Scientist: The surface this binder covers is a patch of strands and loops on a DUF1488 family protein from an Alphaproteobacteria bacterium, with hydrophobic side chains lying among several arginines.

The target, possibly one domain of the protein, is: MPLIATSRPPTPVSLGVGCWMAVRGTRPAEFIWVVATREALEQLDASELPDKHSAVFKQYRTKIENAASAKFDSEGLDPEDGRYDGRPVLMVRSDDLTHTVNP

The starting minibinder, 65 residues long, is: MSLEEKKKFVLENLRILIREVGADNIDVKHLIEQYEGFPDSDDEEVWREFVEYISEVYRKYILNQ

The two are predicted to dock like this:
């Protein structure tokens, strides 16, 4: 996978829940801000209340990170998604999860 | 070196670099950020790269190469 999971905890943001990932093979490590949108989190677990988005993220973190890595591999980064703490942003939307069947 | 030996090597040398060079140095800052990102990773390639990177910084600032 082109992105490496970090040990950093996920963080609620206005658009959903974000976490740090790193690009494999970079020196120094290049960190990117991966955000699962509110809509993506609700797709993963529609029975959860909206204020439980961090818990949904934690439950599905591997699936979200795999979707982020697949999106990075196929599409790269979108400069229009902006920056977070000086680093690029990669948005994981509902559509990104419907195409991420991983073994 | 084993995975655990690599982790120990990185931590010990990072502590030396912070002490001798300072946490405000740009190369030391990058090493700190990287260590804090995945301190417990089980990925062998991550730690092999980290050993090489921290050794490069050590040579630059401690050995003046």
């Amino acid at each position: 996978m082109p992105l490496i999971a970090t040990s950093r905890p996920p963080t609620p943001v206005s658009l959903g829940v974000g976490c740090w990932m790193a690009v494999r093979g970079t020196r120094p490590a290049e960190f990117i801000w991966v955000v699962a949108t509110r809509e993506a989190l609700e797709q993963l677990d529609a029975s959860e209340l909206p204020d439980k988005h961090s818990a949904v993220f934690k439950q599905y973190r591997t699936k979200i990170e795999n979707a982020a890595s697949a999106k990075f591999d196929s599409e790269g980064l979108d400069p229009e998604d902006g920056r977070y703490d000086g680093r690029p942003v990669l948005m994981v939307r509902s559509d990104d999860l419907t195409h991420t069947v991983n073994p | 070196m084993s995975l655990e030996e690599k982790k120990k090597f990185v931590l010990e040398n990072l502590r030396i670099l912070i002490r001798e060079v300072g946490a405000d140095n740009i190369d030391v800052k990058h090493l700190i950020e990287q260590y804090e990102g995945f301190p417990d990773s089980d990925d062998e390639e991550v730690w092999r790269e980290f050993v090489e990177y921290i050794s490069e910084v050590y040579r630059k600032y401690i050995l003046n190469q």

How do they meet?

Colleague: All structures and outcomes here are computed, so they are plausible estimates rather than measurements. The binder's second helix lies against target Pro28, Ala29 and Phe31 and reaches Ser7. The following loop and third helix meet target Ile4, Arg24 and Arg27. Each mutant is built from and compared with the incumbent, the best design so far.

Scientist: Is binding preserved, improved or reduced with arginine in place of Glu33 and tyrosine in place of Glu52?

Colleague: Reduced, in the prediction. Binder Glu33 forms a salt bridge with target Arg87, packs on Phe31 and hydrogen-bonds to Arg8 through its backbone, while Glu52 pairs with Arg27. The mutant has no reliable placement. Losing negative charge beside arginines is a plausible cause, though the substitutions cannot be judged separately.

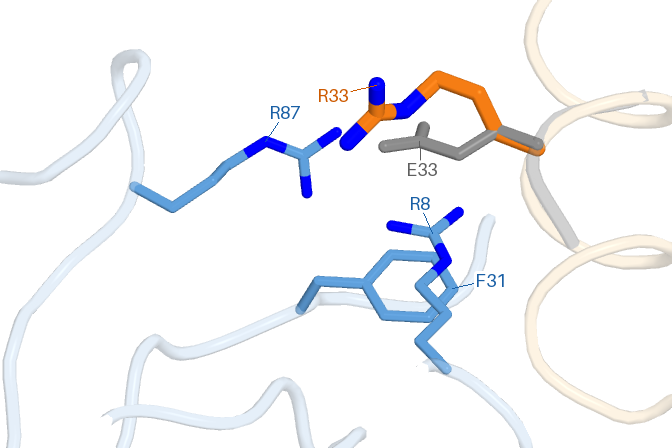
Arginine in place of Glu33, overlaid on the earlier pose near target Arg8, Phe31 and Arg87, with the old side chain gray, the new orange and target residues blue. Here and below, any dashes link polar atoms that lie close in one sampled model; the text goes by what most predictions agree on, which may be fewer bonds.

Scientist: What happens when the binder carries tryptophan in place of Gln34?

Colleague: Predicted binding deteriorates. This second-helix glutamine rests on target Ala29 and hydrogen-bonds to its backbone. With tryptophan the docking becomes uncertain, perhaps because a rigid ring cannot reproduce that slender polar fit.

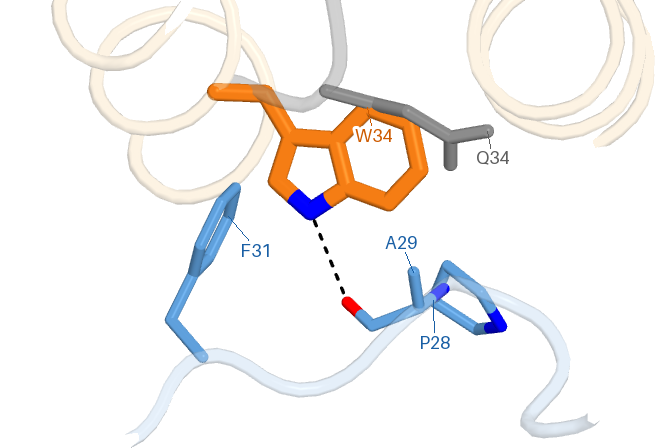
Tryptophan in place of Gln34, with target Pro28, Ala29 and Phe31.

Scientist: Would you expect glutamate in place of Asp43 and leucine in place of Val46 to help engagement?

Colleague: No, they should hinder it. Asp43, in the binder's loop, pairs with target Arg24, and Val46, in the third helix, packs on Ile4. Both substitutions keep the chemistry but add length, and no convincing pose emerges. Spacing may matter at either position.

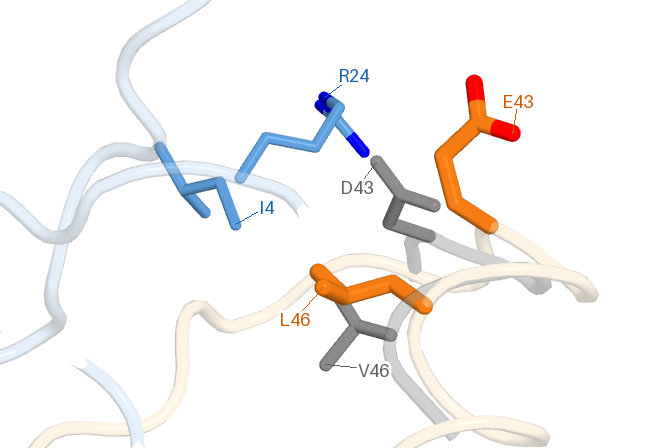
Glutamate in place of Asp43 and leucine in place of Val46, overlaid on the earlier pose by target Ile4 and Arg24.

Scientist: Does methionine in place of Glu36 make a better binder?

Colleague: No, a worse one is predicted. Glu36, on the second helix, only grazes target Arg8, yet the mutant has no dependable pose. So faint a contact hardly explains that, although charge attraction can act without close packing.

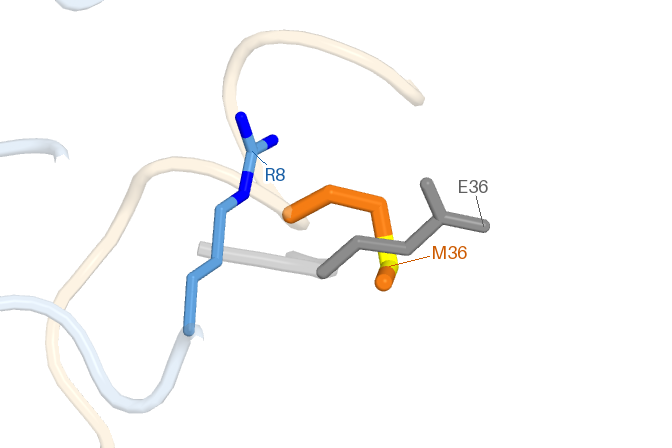
Methionine in place of Glu36, overlaid on the earlier pose beside target Arg8.

Scientist: Is tyrosine in place of Phe38 a favorable change?

Colleague: No, it is computed to be unfavorable. Binder Phe38 packs against target Ala22 and Phe31, and with tyrosine the placement is doubtful. The added hydroxyl may lack room or a hydrogen-bond partner on this hydrophobic surface.

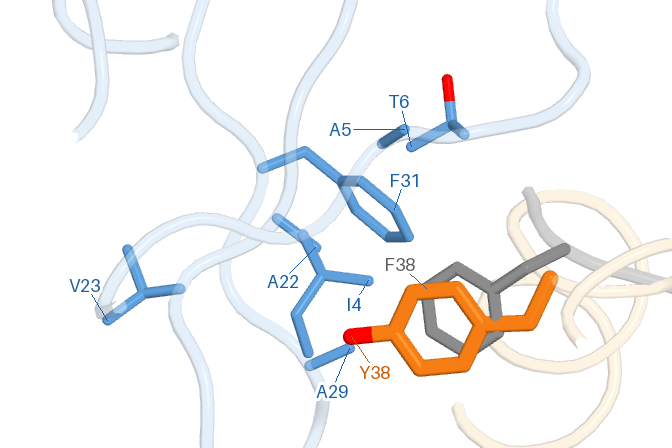
Tyrosine in place of Phe38, with nearby target residues including Ala22 and Phe31.

Scientist: Does alanine in place of Gly37 help or hurt?

Colleague: It helps greatly in the prediction, and this mutant becomes the incumbent. Gly37, late in the second helix, makes a backbone-to-backbone hydrogen bond with target Ser7. Alanine keeps it, gains further backbone bonding to Ser7 and packs on Thr6 and Phe31. Binder Phe38 also reaches target Ile4, although Gln34 loses its bond to Ala29. The methyl group probably fills a small gap, and alanine also suits a helix better than glycine does.

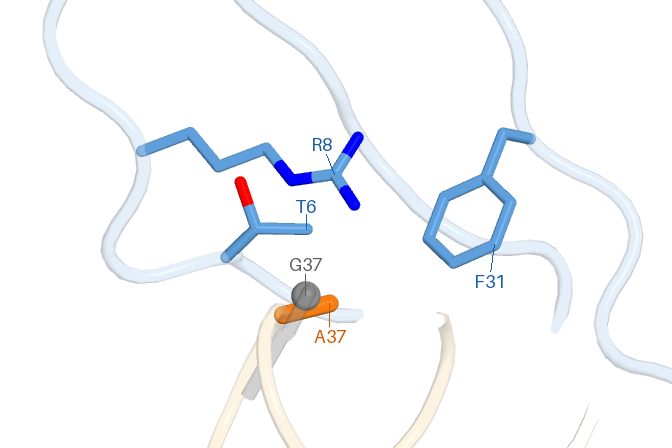
Alanine in place of Gly37, with target Thr6, Arg8 and Phe31.

Scientist: With Ala37 retained, is binding preserved, improved or reduced by tyrosine in place of Val46?

Colleague: Sharply reduced, by prediction. Tyrosine packs on target Ile4 as valine does, but binder Glu49 trades its salt bridge with Arg27 for a hydrogen bond to the backbone of Gly25, and Ala37 loses its added bonding to Ser7. The larger ring seems to shift the binder away from useful contacts.

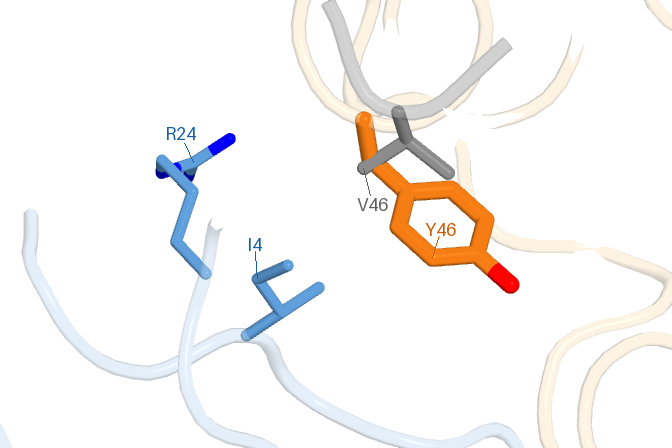
Tyrosine in place of Val46, with target Ile4 and Arg24.

Scientist: What happens with asparagine in place of His30 and isoleucine in place of Ser41?

Colleague: Binding probably deteriorates badly. His30, on the second helix, packs on target Pro28, while Ser41, in the loop, has no stable partner on the target. The mutant cannot be placed with confidence. Losing the ring against proline may matter, but so may altering the loop.

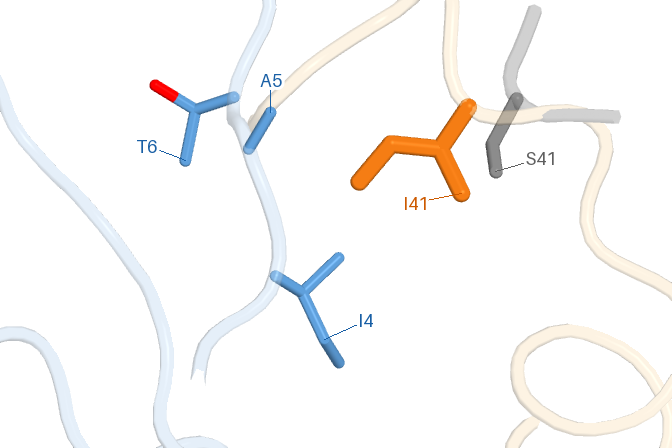
Isoleucine in place of Ser41, overlaid on the earlier pose near target Ile4, Ala5 and Thr6.

Scientist: Would you expect valine in place of Gln34 to help?

Colleague: No, it should hinder engagement severely. In this incumbent the glutamine still packs on target Ala29, even without the hydrogen bond, whereas valine leaves the pose unresolved. Being short and branched near the backbone, valine may lack the reach and suit the helix poorly.

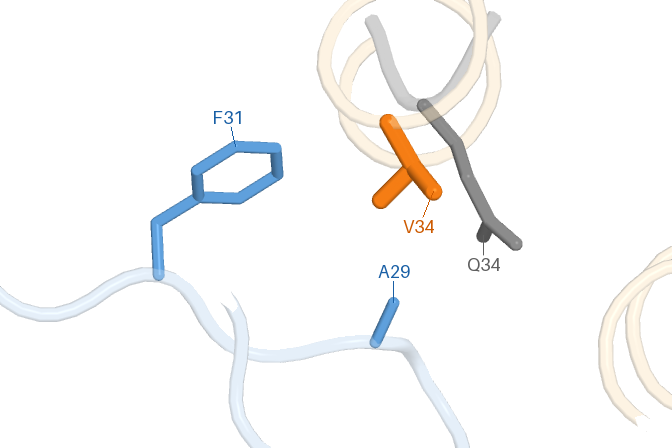
Valine in place of Gln34, with target Ala29 and Phe31.

Scientist: Does leucine in place of Ala37 make a better binder?

Colleague: No, a much worse one is expected. Alanine fits against target Thr6 and Phe31 while its backbone bonds to Ser7, and leucine yields no trustworthy arrangement. I infer a space that accepts a methyl group, where more bulk would pry the backbones apart.

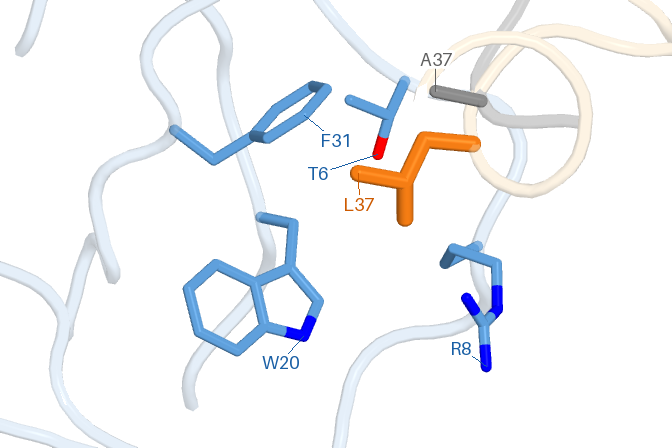
Leucine in place of Ala37, with target Thr6, Arg8, Trp20 and Phe31.

Scientist: Is it favorable to put isoleucine in place of Ser41 and aspartate in place of Glu49?

Colleague: No, the prediction is strongly unfavorable. Isoleucine merely brushes target Ile4 and Ala5, and the third-helix salt bridge to Arg27 fades to a glancing contact. Binder Gln34 regains its bond to Ala29, but Phe38 loses its packing on Ile4 and Thr6. Aspartate may be too short, though isoleucine appears in both poor mutants that contain it without being isolated in either.

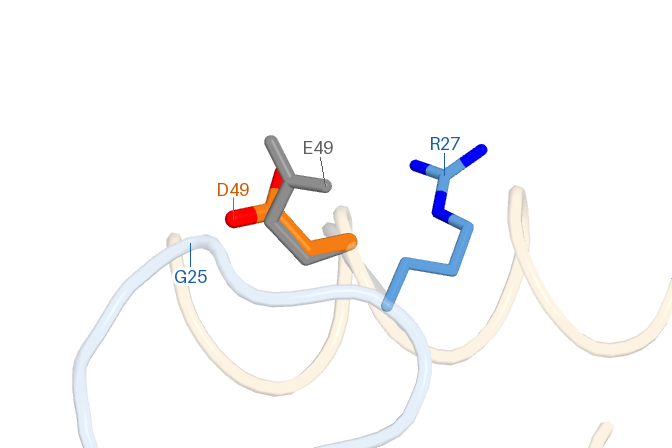
Aspartate in place of Glu49, with target Gly25 and Arg27.

Scientist: Do glutamate in place of Pro39 and asparagine in place of Asp40 help or hurt?

Colleague: They help, as modelled, and both enter the incumbent. Glu39, like the proline, scarcely reaches target Ser7. Asn40 bonds to Ser7 through its backbone, where aspartate has no lasting contact, and binder Gln34 recovers its bond to Ala29. Removing proline may let this loop settle closer, but this mutant alone cannot assign the credit.

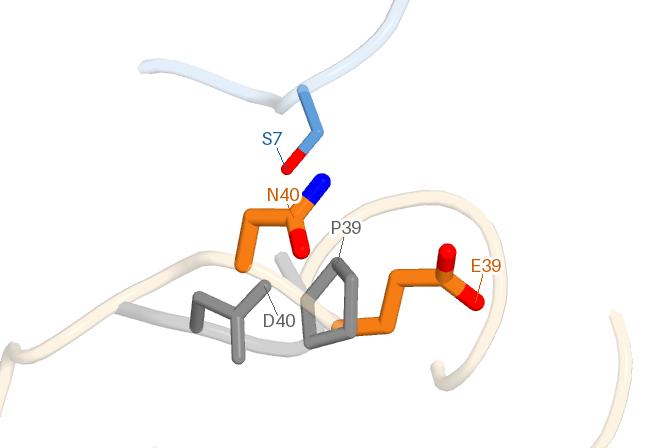
Glutamate in place of Pro39 and asparagine in place of Asp40, with target Ser7.

Scientist: Is binding preserved, improved or reduced with aspartate back in place of Asn40?

Colleague: Preserved, near enough, in the prediction, so the incumbent keeps asparagine. Aspartate makes the same backbone bond to target Ser7 and also packs against it. That points to the substitution at position 39 as the main source of the previous gain.

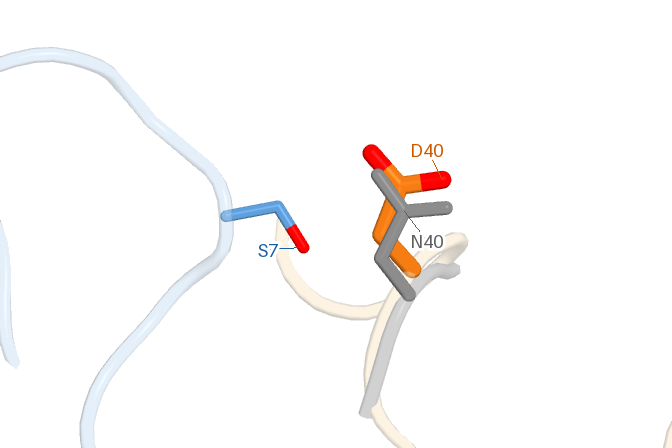
Aspartate in place of Asn40, with target Ser7.

Scientist: What happens with leucine in place of Glu36 and asparagine in place of Phe38?

Colleague: Predicted binding deteriorates greatly. Glu36 lies just within reach of target Arg8, and Phe38 now packs on Thr6 and Ala22. The mutant lacks a credible pose. It gives up both a complementary charge and a hydrophobic ring, and either loss could be responsible.

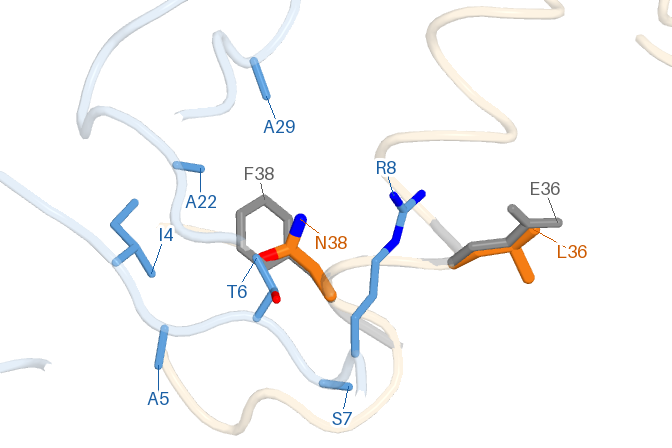
Leucine in place of Glu36 and asparagine in place of Phe38, overlaid on the earlier pose near target residues including Thr6, Arg8 and Ala22.

Scientist: Would you expect glycine in place of Gln34 to help?

Colleague: No, it should hinder engagement considerably. The packing and hydrogen bond at target Ala29 disappear, leaving only a faint touch on Phe31. Glycine may also loosen the helix. With tryptophan and valine faring poorly too, glutamine's combination of reach and polarity seems to matter.

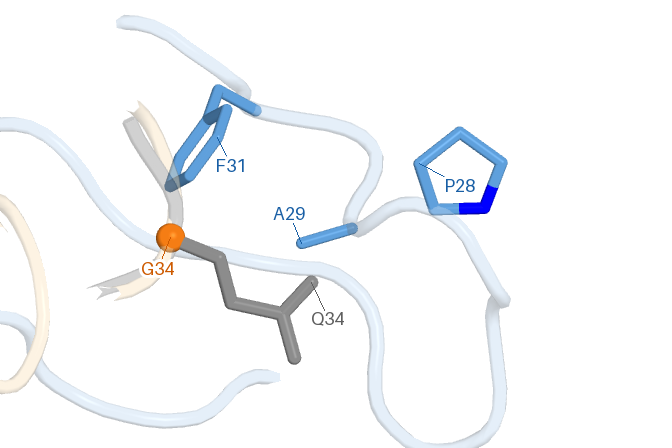
Glycine in place of Gln34, with target Pro28, Ala29 and Phe31.

Scientist: Does valine in place of Glu39 make a better binder?

Colleague: Yes, by prediction it does, and the incumbent takes Val39. Where glutamate only skims target Ser7, valine hydrogen-bonds to it through the backbone. Its side chain shows no new packing, so it may work by favoring a suitable loop shape, without proline's ring constraint.

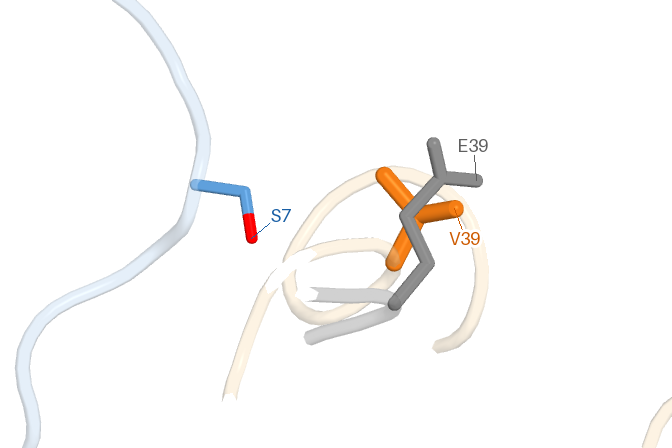
Valine in place of Glu39, with target Ser7.

Scientist: Is it favorable to put tyrosine in place of His30 and isoleucine in place of Ala37?

Colleague: No, it is expected to be very unfavorable. His30 rests on target Pro28, and Ala37 nestles against Thr6 and Phe31 while bonding to Ser7. The mutant finds no secure placement. Crowding at position 37 would agree with the leucine result, but tyrosine could contribute too.

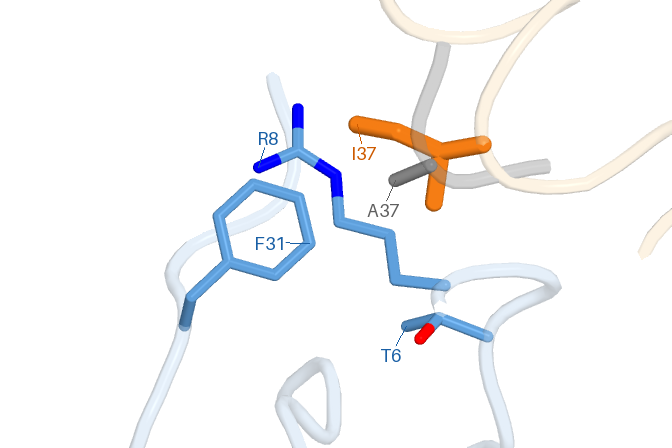
Isoleucine in place of Ala37, with target Thr6, Arg8 and Phe31.

Scientist: Which design comes out best overall?

Colleague: The one carrying Ala37, Val39 and Asn40. It has a confidently modelled interface and is predicted to bind far better than the start.

Its sequence is: MSLEEKKKFVLENLRILIREVGADNIDVKHLIEQYEAFVNSDDEEVWREFVEYISEVYRKYILNQ

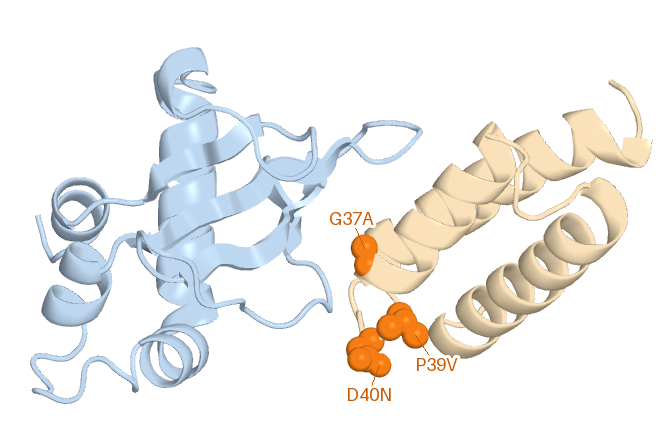
The final complex, with the target pale blue, the binder pale orange and side chains that differ from the start as orange spheres.

Scientist: So what does this target want from a binder?

Colleague: The predictions favor a close fit around target Ser7, with alanine at binder position 37 and a following loop whose backbone can hydrogen-bond to that serine. Valine does best of the residues tried at 39, and either asparagine or aspartate serves at 40.

They also favor keeping binder Phe38 against target Thr6 and Ala22, Gln34 against Ala29, and a compact Val46 against Ile4. Binder His30 and Tyr53 cover target Pro28, though neither is tested alone.

Acidic binder side chains meet the target's arginines in the final model: Glu33 pairs with Arg87, Glu36 with Arg8, Asp43 and Glu45 with Arg24, and Glu49, Glu52 and Glu56 with Arg27. Of these, only Glu36 is substituted on its own, so the case for the others is less direct.

The predictions argue against bulk at 37 or 46, polar groups at 38, proline at 39, replacing Gln34, and stripping negative charge from beside the arginines.